Scientist: The target is a DUF4402 domain-containing protein from Sphingomonas: MIKIVRLAALAAVATAAATPAGAQVSANPPARAHVNVTKPLILEAEEDLQFGSVAVYGPGTITVPADNSAPTCGPVAEMTCDFTGAQRAEYTVRGANNAIVTVNVTPSTLDGLVSGDTVAFRPLAQATLQLNNSGSAGTTLYVGGEVDVDETTAEDSYSGDIEVTVEY

The starting design is a 75-residue minibinder: SELEEAMEEFRENVESYTYKEAMEKIQELALMALRLPDPDESKKNVRLNRELVKEYKEYVKEKGGGEEAAEEEEQ

This is the structural model for those sequences.
Amino acid sequence: MIKIVRLAALAAVATAAATPAGAQVSANPPARAHVNVTKPLILEAEEDLQFGSVAVYGPGTITVPADNSAPTCGPVAEMTCDFTGAQRAEYTVRGANNAIVTVNVTPSTLDGLVSGDTVAFRPLAQATLQLNNSGSAGTTLYVGGEVDVDETTAEDSYSGDIEVTVEY
Amino acid sequence: SELEEAMEEFRENVESYTYKEAMEKIQELALMALRLPDPDESKKNVRLNRELVKEYKEYVKEKGGGEEAAEEEEQ
């Protein structure tokens, strides 16, 4: 009889259609996704800090300023300096256009090549650097320094890394 | 050498310099020693100049007497 076949088919269809309709739930309101995409900050060394040569008779300090003013040393009774080849360290800083970065420097020591003696070293830098709108060319940062020596400092060549960092 | 002779000339004429003049001459001699192209000669003359400075400081101390000695010894 046609009614029996229709009843069986109706029950199967009705069960399938009713079940999936209420299964999905969405958050209301939905969560949001966030990402910050920033240009990396890069610091590259270009030129070394150079103090020149010194004859030492007593305690004193050699200074290479960060601002391109002339190197000095003294007191005059305690040392004589030859500033031939003296220069600031030079770095290239790359980052977001027109950003201001903080420049951090940390005192350290320079080590004698042969003697293993050390001298106190204090880097000098501006506290902040305004990055230009130069793209890949970057912005120049200069770093000067101060070195303390005395009559007990071994005759040697002294060197070491400059502890300088930049940050947004 | 010319630099050694210049240092000896300084010793011979030490009484004719004021303190400022003597310091300026010592600076000039030390700079000449630092700039010698031969590293061994440079080191030798820097050491000789250091002895010259030591001798001059002793000369100043000996001649300074009285109230002025402390000011000159600062140098």
């Amino acid at each position: 009889m046609i009614k029996i076949v229709r009843l069986a088919a109706l029950a199967a269809v009705a069960t399938a259609a009713a079940t999936p309709a209420g299964a999905q739930v969405s958050a209301n309101p939905p969560a949001r996704a966030h990402v910050n995409v920033t240009k990396p900050l890069i610091l590259e060394a270009e030129e070394d800090l150079q103090f020149g040569s010194v004859a030492v008779y007593g305690p004193g300090t050699i200074t290479v300023p960060a601002d391109n003013s002339a190197p000095t040393c003294g007191p005059v009774a305690e040392m004589t300096c030859d500033f031939t080849g003296a220069q600031r360290a030079e770095y290239t800083v790359r980052g977001a256009n027109n950003a201001i970065v903080t420049v951090n420097v940390t005192p350290s020591t320079l080590d004698g090549l042969v003697s293993g003696d050390t001298v106190a070293f204090r880097p000098l830098a501006q506290a902040t650097l305004q990055l230009n709108n130069s793209g890949s060319a970057g912005t120049t940062l200069y770093v000067g320094g101060e070195v303390d020596v005395d009559e007990t400092t071994a005759e040697d060549s002294y060197s070491g890394d400059i502890e300088v960092t930049v940050e947004y | 050498s010319e630099l050694e002779e210049a240092m000896e000339e300084f010793r011979e004429n030490v009484e004719s310099y004021t303190y400022k003049e003597a310091m300026e001459k010592i600076q000039e001699l030390a700079l000449m020693a630092l700039r010698l192209p031969d590293p061994d000669e440079s080191k030798k003359n820097v050491r000789l100049n250091r002895e010259l400075v030591k001798e001059y400081k002793e000369y100043v101390k000996e001649k300074g007497g009285g109230e002025e000695a402390a000011e000159e010894e600062e140098q």

How does it sit?

Colleague: Structures and outcomes here are computed, not measured, with each effect read from how modelled interfaces score against one another. The binder's second helix lies across target residues Ser53 to Ala55 and Val76 to Asp82. Its third helix reaches the target's Ala55 to Tyr57, Ala77, Glu78 and Glu155.

Scientist: The first step edits the binder's third helix: Asn49 to Tyr, Arg50 to Lys and Glu74 to Ala. What happens?

Colleague: The variant is a much poorer predicted binder, with no reliable pose. Asn49 hydrogen-bonded to target Tyr57, and Arg50 to the backbone of target Val56. Glu74 had no stable contact, so disturbing those bonds is the likelier cause.

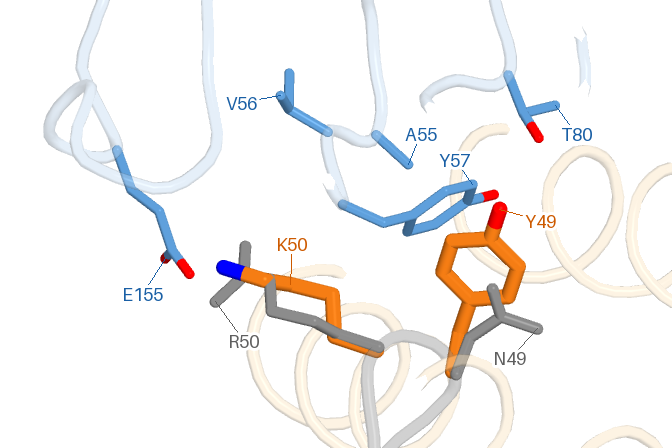
Arg50 to Lys and Asn49 to Tyr, overlaid on the earlier pose near target Val56 and Tyr57, with old side chains gray, new ones orange and target residues blue. These views use one predicted model apiece and draw its polar contacts as dashes; the text follows the consensus of the predictions, so the two can differ.

Scientist: What about Tyr19 to Phe, Gln27 to Asn and Leu31 to Phe, in the second helix?

Colleague: That is inferior by the score, and the binder docks differently. Gln27 hydrogen-bonded to target Thr80 and the backbone of Val76 and Met79, while Leu31 rested on Asp82. Now Asn27 bonds to target Ala127 and Thr128, Phe31 lies against Ala66 and Leu124 to Gln126, and Phe19 meets Ile100 and Gln130. Shorter Asn may not span the original bonds.

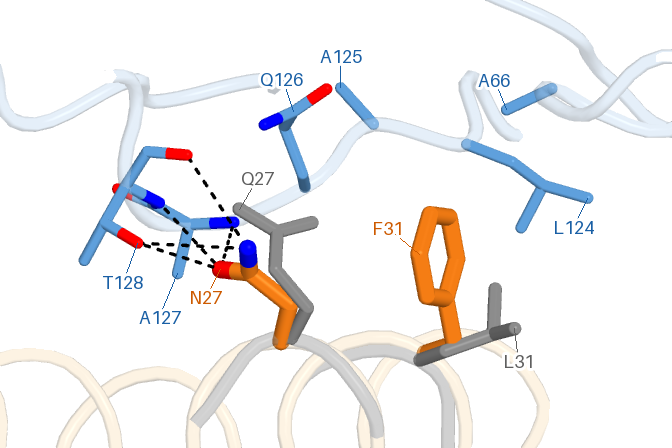
Gln27 to Asn and Leu31 to Phe near target Ala66 and Leu124 to Thr128, with the old binder overlaid on the new pose.

Scientist: And Ile26 to Ala and Arg35 to Phe in the second helix, with Arg50 to Ala?

Colleague: A far poorer predicted binder results, without a dependable pose. Ile26 only grazed target Tyr57, but Phe cannot replace Arg35's salt bridge to target Asp82, nor Ala the bond from Arg50. Either loss could matter.

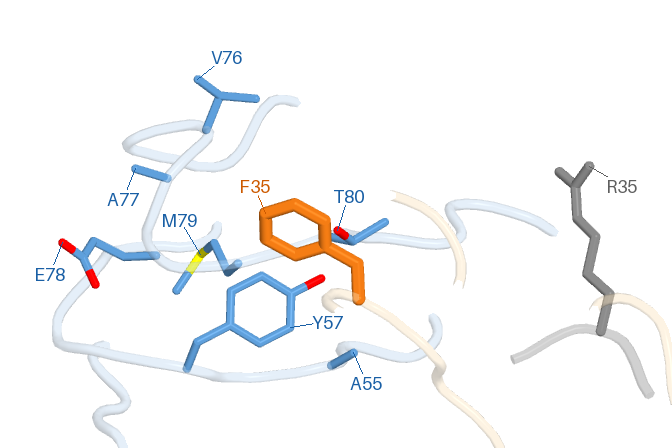
Arg35 to Phe, overlaid on the earlier pose, with target Tyr57 and Val76 to Thr80.

Scientist: Next come Met23 to Ile in the second helix, and Lys43 to Arg and Lys57 to Arg in the third.

Colleague: This is a better predicted binder and becomes the current lead. Met23 touched target Ala77, and branched Ile covers Val76 too. Arg43 just brushes target Glu155. Arg57 keeps Lys's salt bridge to target Glu78 and bond to Ala77's backbone, adding packing and a backbone bond at Tyr57. Arginine's broad, multi-donor tip plausibly helps, though no edit is isolated.

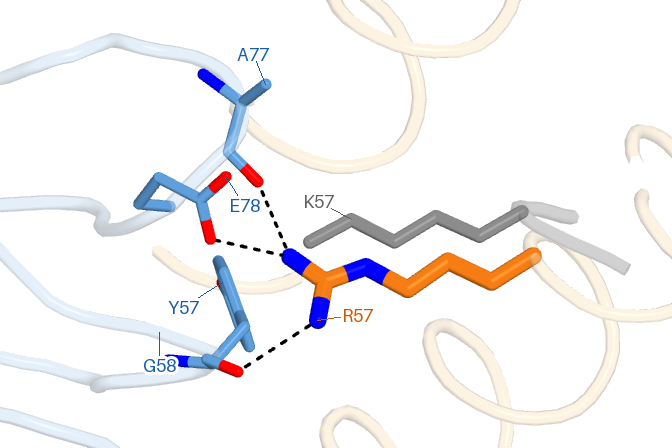
Lys57 to Arg beside target Tyr57, Ala77 and Glu78.

Scientist: On that lead, how do Ala30 to Leu, Arg35 to Glu and Arg47 to Tyr fare?

Colleague: They are far inferior by the score, leaving no trustworthy pose. Ala30, in the second helix, sat against target Thr80, where Leu may crowd. Glu35 would put like charges together at target Asp82, and Tyr cannot form third-helix Arg47's salt bridge to target Glu155.

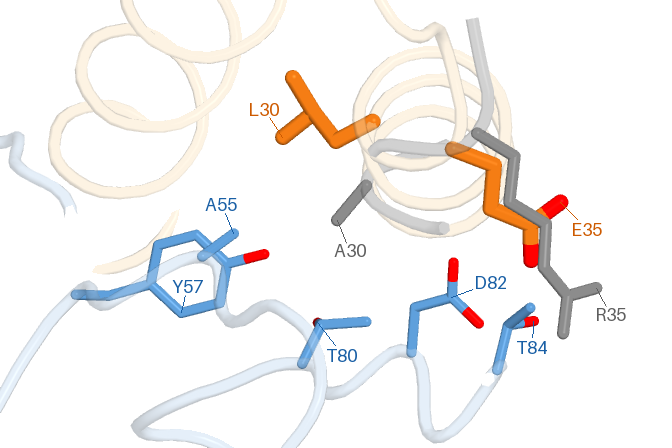
Ala30 to Leu and Arg35 to Glu, overlaid on the earlier pose near target Thr80 and Asp82.

Scientist: Suppose we pair Gln27 to Asn with Ala30 to Met.

Colleague: That makes a much poorer predicted binder. Asn27 still bonds to target Val76 and Thr80 but misses Met79. Met30 reaches target Ala55 and Tyr57 as well as Thr80, yet binder Asn49 loses its bond to Tyr57, and Leu34 and Arg57 lose some packing. Added bulk may displace useful neighbours.

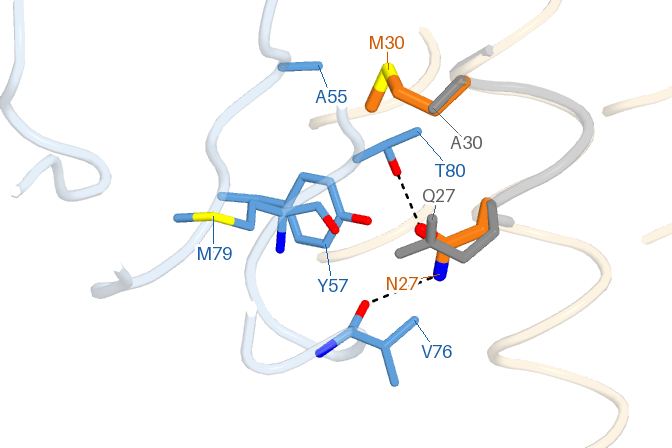
Gln27 to Asn and Ala30 to Met among target Ala55, Tyr57, Val76, Met79 and Thr80.

Scientist: What of Ile26 to Met with Arg47 to Ala?

Colleague: By the score, it is inferior. In the current lead, Ile26 leans on target Tyr57 and Arg47 pairs with target Glu155. Neither replacement holds a contact, so lost packing, lost charge pairing or both may be responsible.

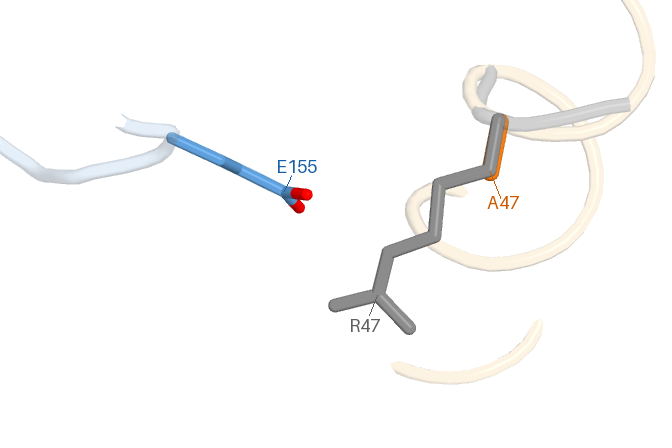
Arg47 to Ala near target Glu155.

Scientist: And Ala30 to Gly, with Asn45 to Met in the third helix?

Colleague: That is superior by the score, so both edits enter the current lead. Gly30 only skims target Tyr57 and Thr80, where Ala packed against Thr80, and position 45 has no steady contact before or after. The contacts don't explain the gain, though removing a methyl might let the helix settle closer.

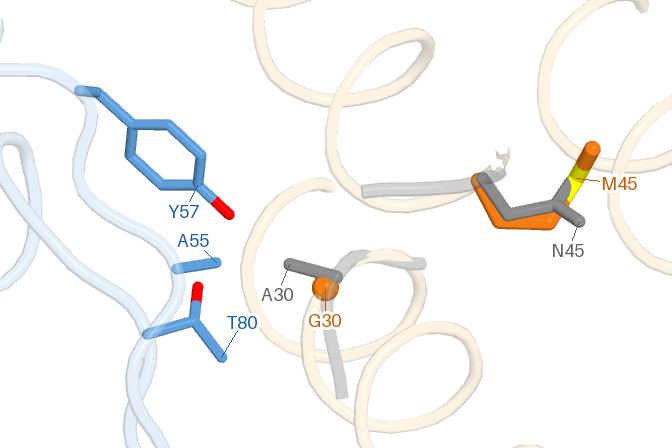
Ala30 to Gly and Asn45 to Met, with target Ala55, Tyr57 and Thr80.

Scientist: Now take Leu34 to Lys in the second helix, plus Asn49 to Tyr and Arg57 to His.

Colleague: The result is a far poorer predicted binder with no credible pose. Leu34 nestles between two target strands, Ser53 to Ala55 and Thr80 to Asp82, where burying a charge is probably costly. Asn49's bond and Arg57's salt bridge are also at risk.

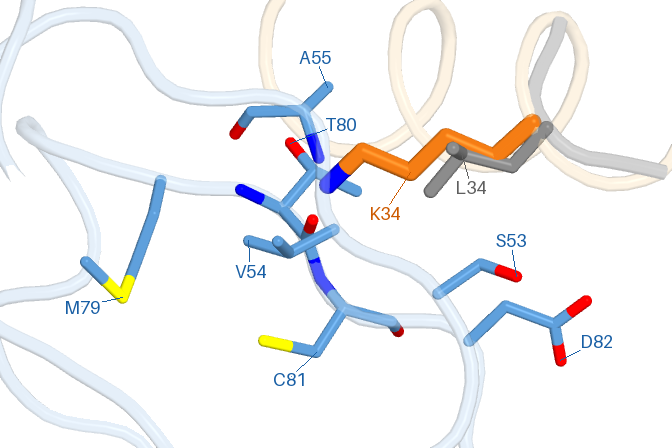
Leu34 to Lys, overlaid on the earlier pose by target Ser53 to Ala55 and Met79 to Asp82.

Scientist: How about Arg47 to Asn and Arg50 to Pro?

Colleague: It is much inferior by the score, and the pose shifts. Asn47 trades the salt bridge to target Glu155 for a backbone bond to Thr153, while Pro50 loses target Val56 and Tyr57. Binder Leu31, Arg35 and Val46 lose their old packing despite new contacts elsewhere. Proline may distort the third helix.

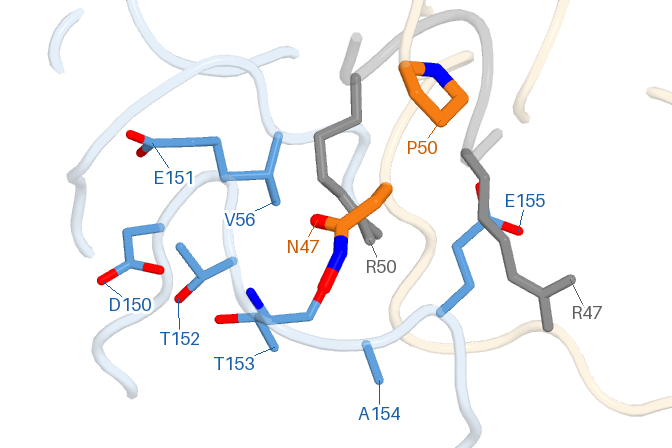
Arg47 to Asn and Arg50 to Pro near target Val56, Thr153 and Glu155, with the old binder overlaid on the new pose.

Scientist: What do Gln27 to His and Leu31 to Gln do?

Colleague: They give a much poorer predicted binder. His27 keeps the backbone bonds to target Val76 and Met79 but drops the bond to Thr80. Gln31 leaves target Asp82 for Thr80 and Cys81's backbone, and binder Ile23 loses its packing. A rigid ring may fit less well than flexible Gln.

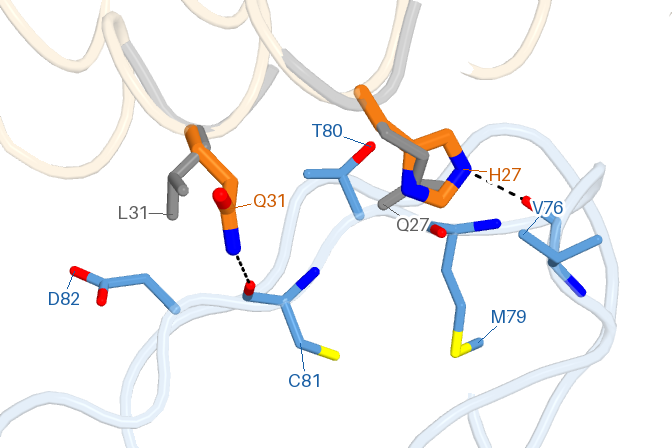
Gln27 to His and Leu31 to Gln beside target Val76 and Met79 to Asp82.

Scientist: And Arg50 to Lys with Val53 to Ile, both in the third helix?

Colleague: They are about level by the score, so the current lead stays. Both positions still pack against target Tyr57, though binder Arg57 no longer does. Lys50 bonds to target Glu151's backbone instead of Val56's. That tolerance casts suspicion on Tyr49 in the first step.

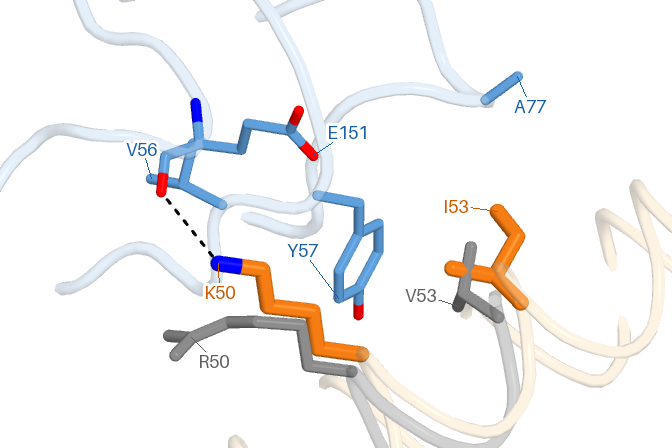
Arg50 to Lys and Val53 to Ile near target Val56, Tyr57 and Glu151.

Scientist: Consider Glu5 to Arg in the first helix, Glu24 to Ala in the second, and Arg43 to Ala.

Colleague: Predicted binding is essentially unchanged, and the edits are not kept. Positions 5 and 24 have no steady target contact either way. Ala43 gives up most of Arg's packing on target Glu155, suggesting that contact contributes little.

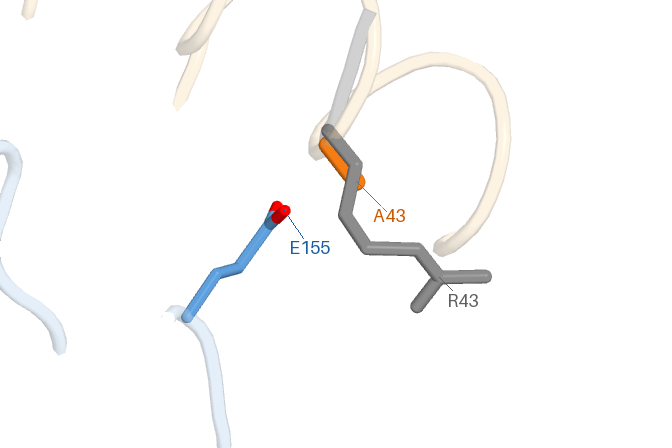
Arg43 to Ala near target Glu155.

Scientist: What about Leu34 to Met, with Val46 to Ala in the third helix?

Colleague: That pair is far inferior by the score. Met34 keeps most of Leu's contacts but loses target Asp82. Ala46 no longer reaches target Ala55, and binder Arg50's bond to Val56 disappears. Even modest hydrophobic swaps seem to loosen this patch.

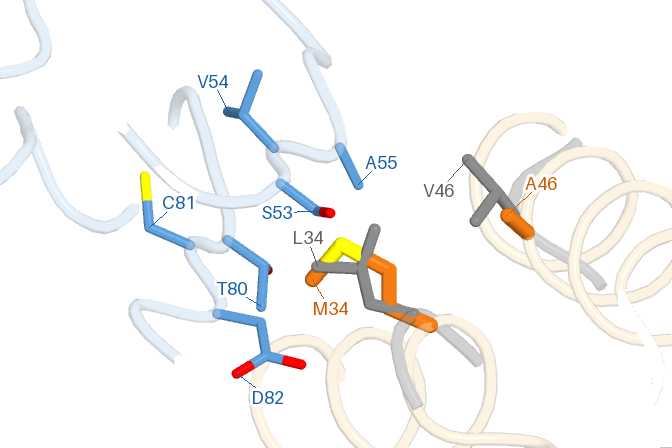
Leu34 to Met and Val46 to Ala against target Ser53 to Ala55 and Thr80 to Asp82.

Scientist: Then Gln27 to Met, Leu34 to Glu and Arg50 to Tyr?

Colleague: This is a far poorer predicted binder, and no convincing pose emerges. Met cannot reproduce Gln27's hydrogen bonds, Glu34 would bring negative charge beside target Asp82, and Tyr replaces Arg50's donor group. Any could contribute.

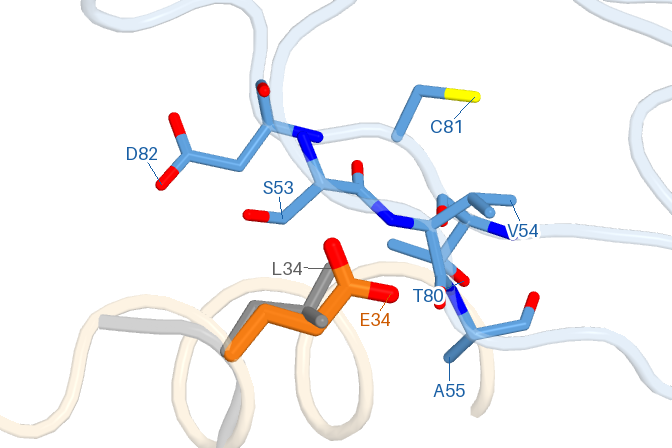
Leu34 to Glu, overlaid on the earlier pose by target Ser53 to Ala55 and Thr80 to Asp82.

Scientist: How do Leu31 to His, Arg50 to Tyr and Val53 to Trp compare?

Colleague: By the score, they are much inferior. His31 moves from target Asp82 to Thr80 and Cys81. Tyr50 loses the bond to target Val56, while Trp53 gains one to Ala77's backbone. Both rings pack on target Tyr57, perhaps crowding out binder Arg57, which loses its hold there.

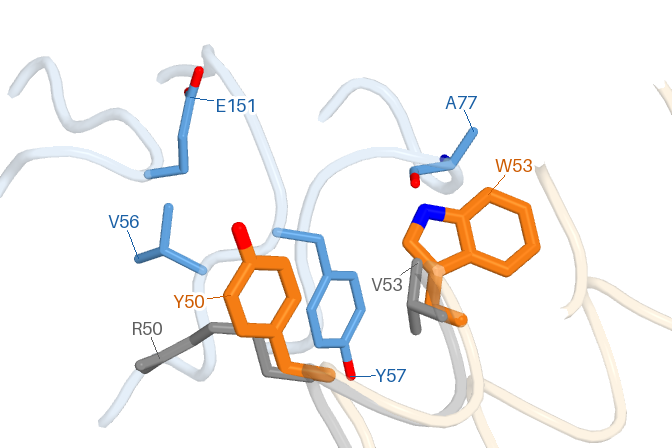
Arg50 to Tyr and Val53 to Trp around target Val56, Tyr57 and Ala77.

Scientist: And Val46 to Ile, Arg50 to Asp and Arg57 to Leu?

Colleague: They make a much poorer predicted binder. Ile46 still meets target Ala55, but Asp50 cannot donate to Val56's backbone, and Leu57 merely grazes Ala77, without the salt bridge to Glu78. Binder Ile23, Ile26 and Gln27 also lose packing, suggesting wider loosening.

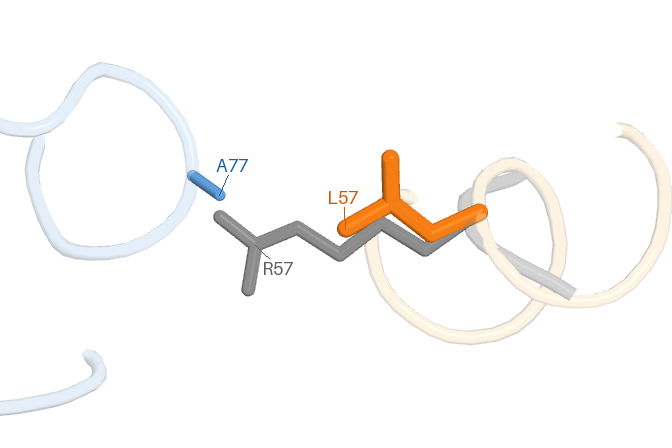
Arg57 to Leu near target Ala77, with the old binder overlaid on the new pose.

Scientist: What about Arg47 to Met with Arg57 to Leu?

Colleague: That is far inferior by the score. Met47 hardly reaches target Glu155, and Leu57 has no lasting contact. Both salt bridges vanish, along with Arg57's backbone bonds, and hydrophobic chains seem unable to compensate.

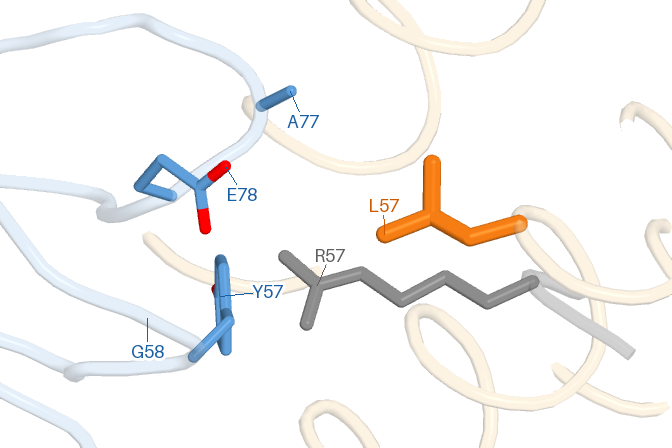
Arg57 to Leu with target Tyr57, Ala77 and Glu78.

Scientist: Which design is best overall?

Colleague: The current lead, carrying Met23 to Ile, Ala30 to Gly, Lys43 to Arg, Asn45 to Met and Lys57 to Arg. It is a better predicted binder than the start, with a confidently modelled interface: SELEEAMEEFRENVESYTYKEAIEKIQELGLMALRLPDPDESRKMVRLNRELVKEYREYVKEKGGGEEAAEEEEQ

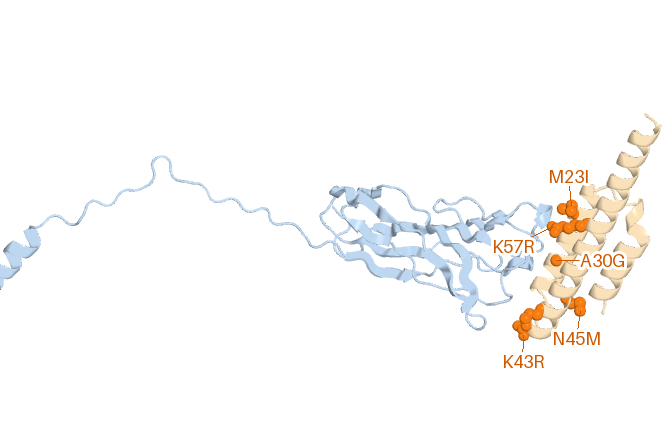
The final complex, target pale blue and binder pale orange, with changed side chains as orange spheres.

Scientist: So what does this target want?

Colleague: Because edits came in groups, individual roles are inferred. The predictions favor a snug hydrophobic centre, with binder Leu34 between the target's strands, Val46 on Ala55, Leu31 on Asp82 and Ile23 on Val76 and Ala77. Binder Ile26 and Val or Ile at 53 cover target Tyr57, while position 30 stays tiny.

Around that, they favor hydrogen bonds from binder Gln27, Asn49 and Arg or Lys at 50. Binder Arg35, Arg47 and Arg57 supply positive partners for target Asp82, Glu155 and Glu78, respectively. They disfavor charge at binder position 34, bulk at 30, large rings crowding target Tyr57, proline at 50 and removal of those salt bridges.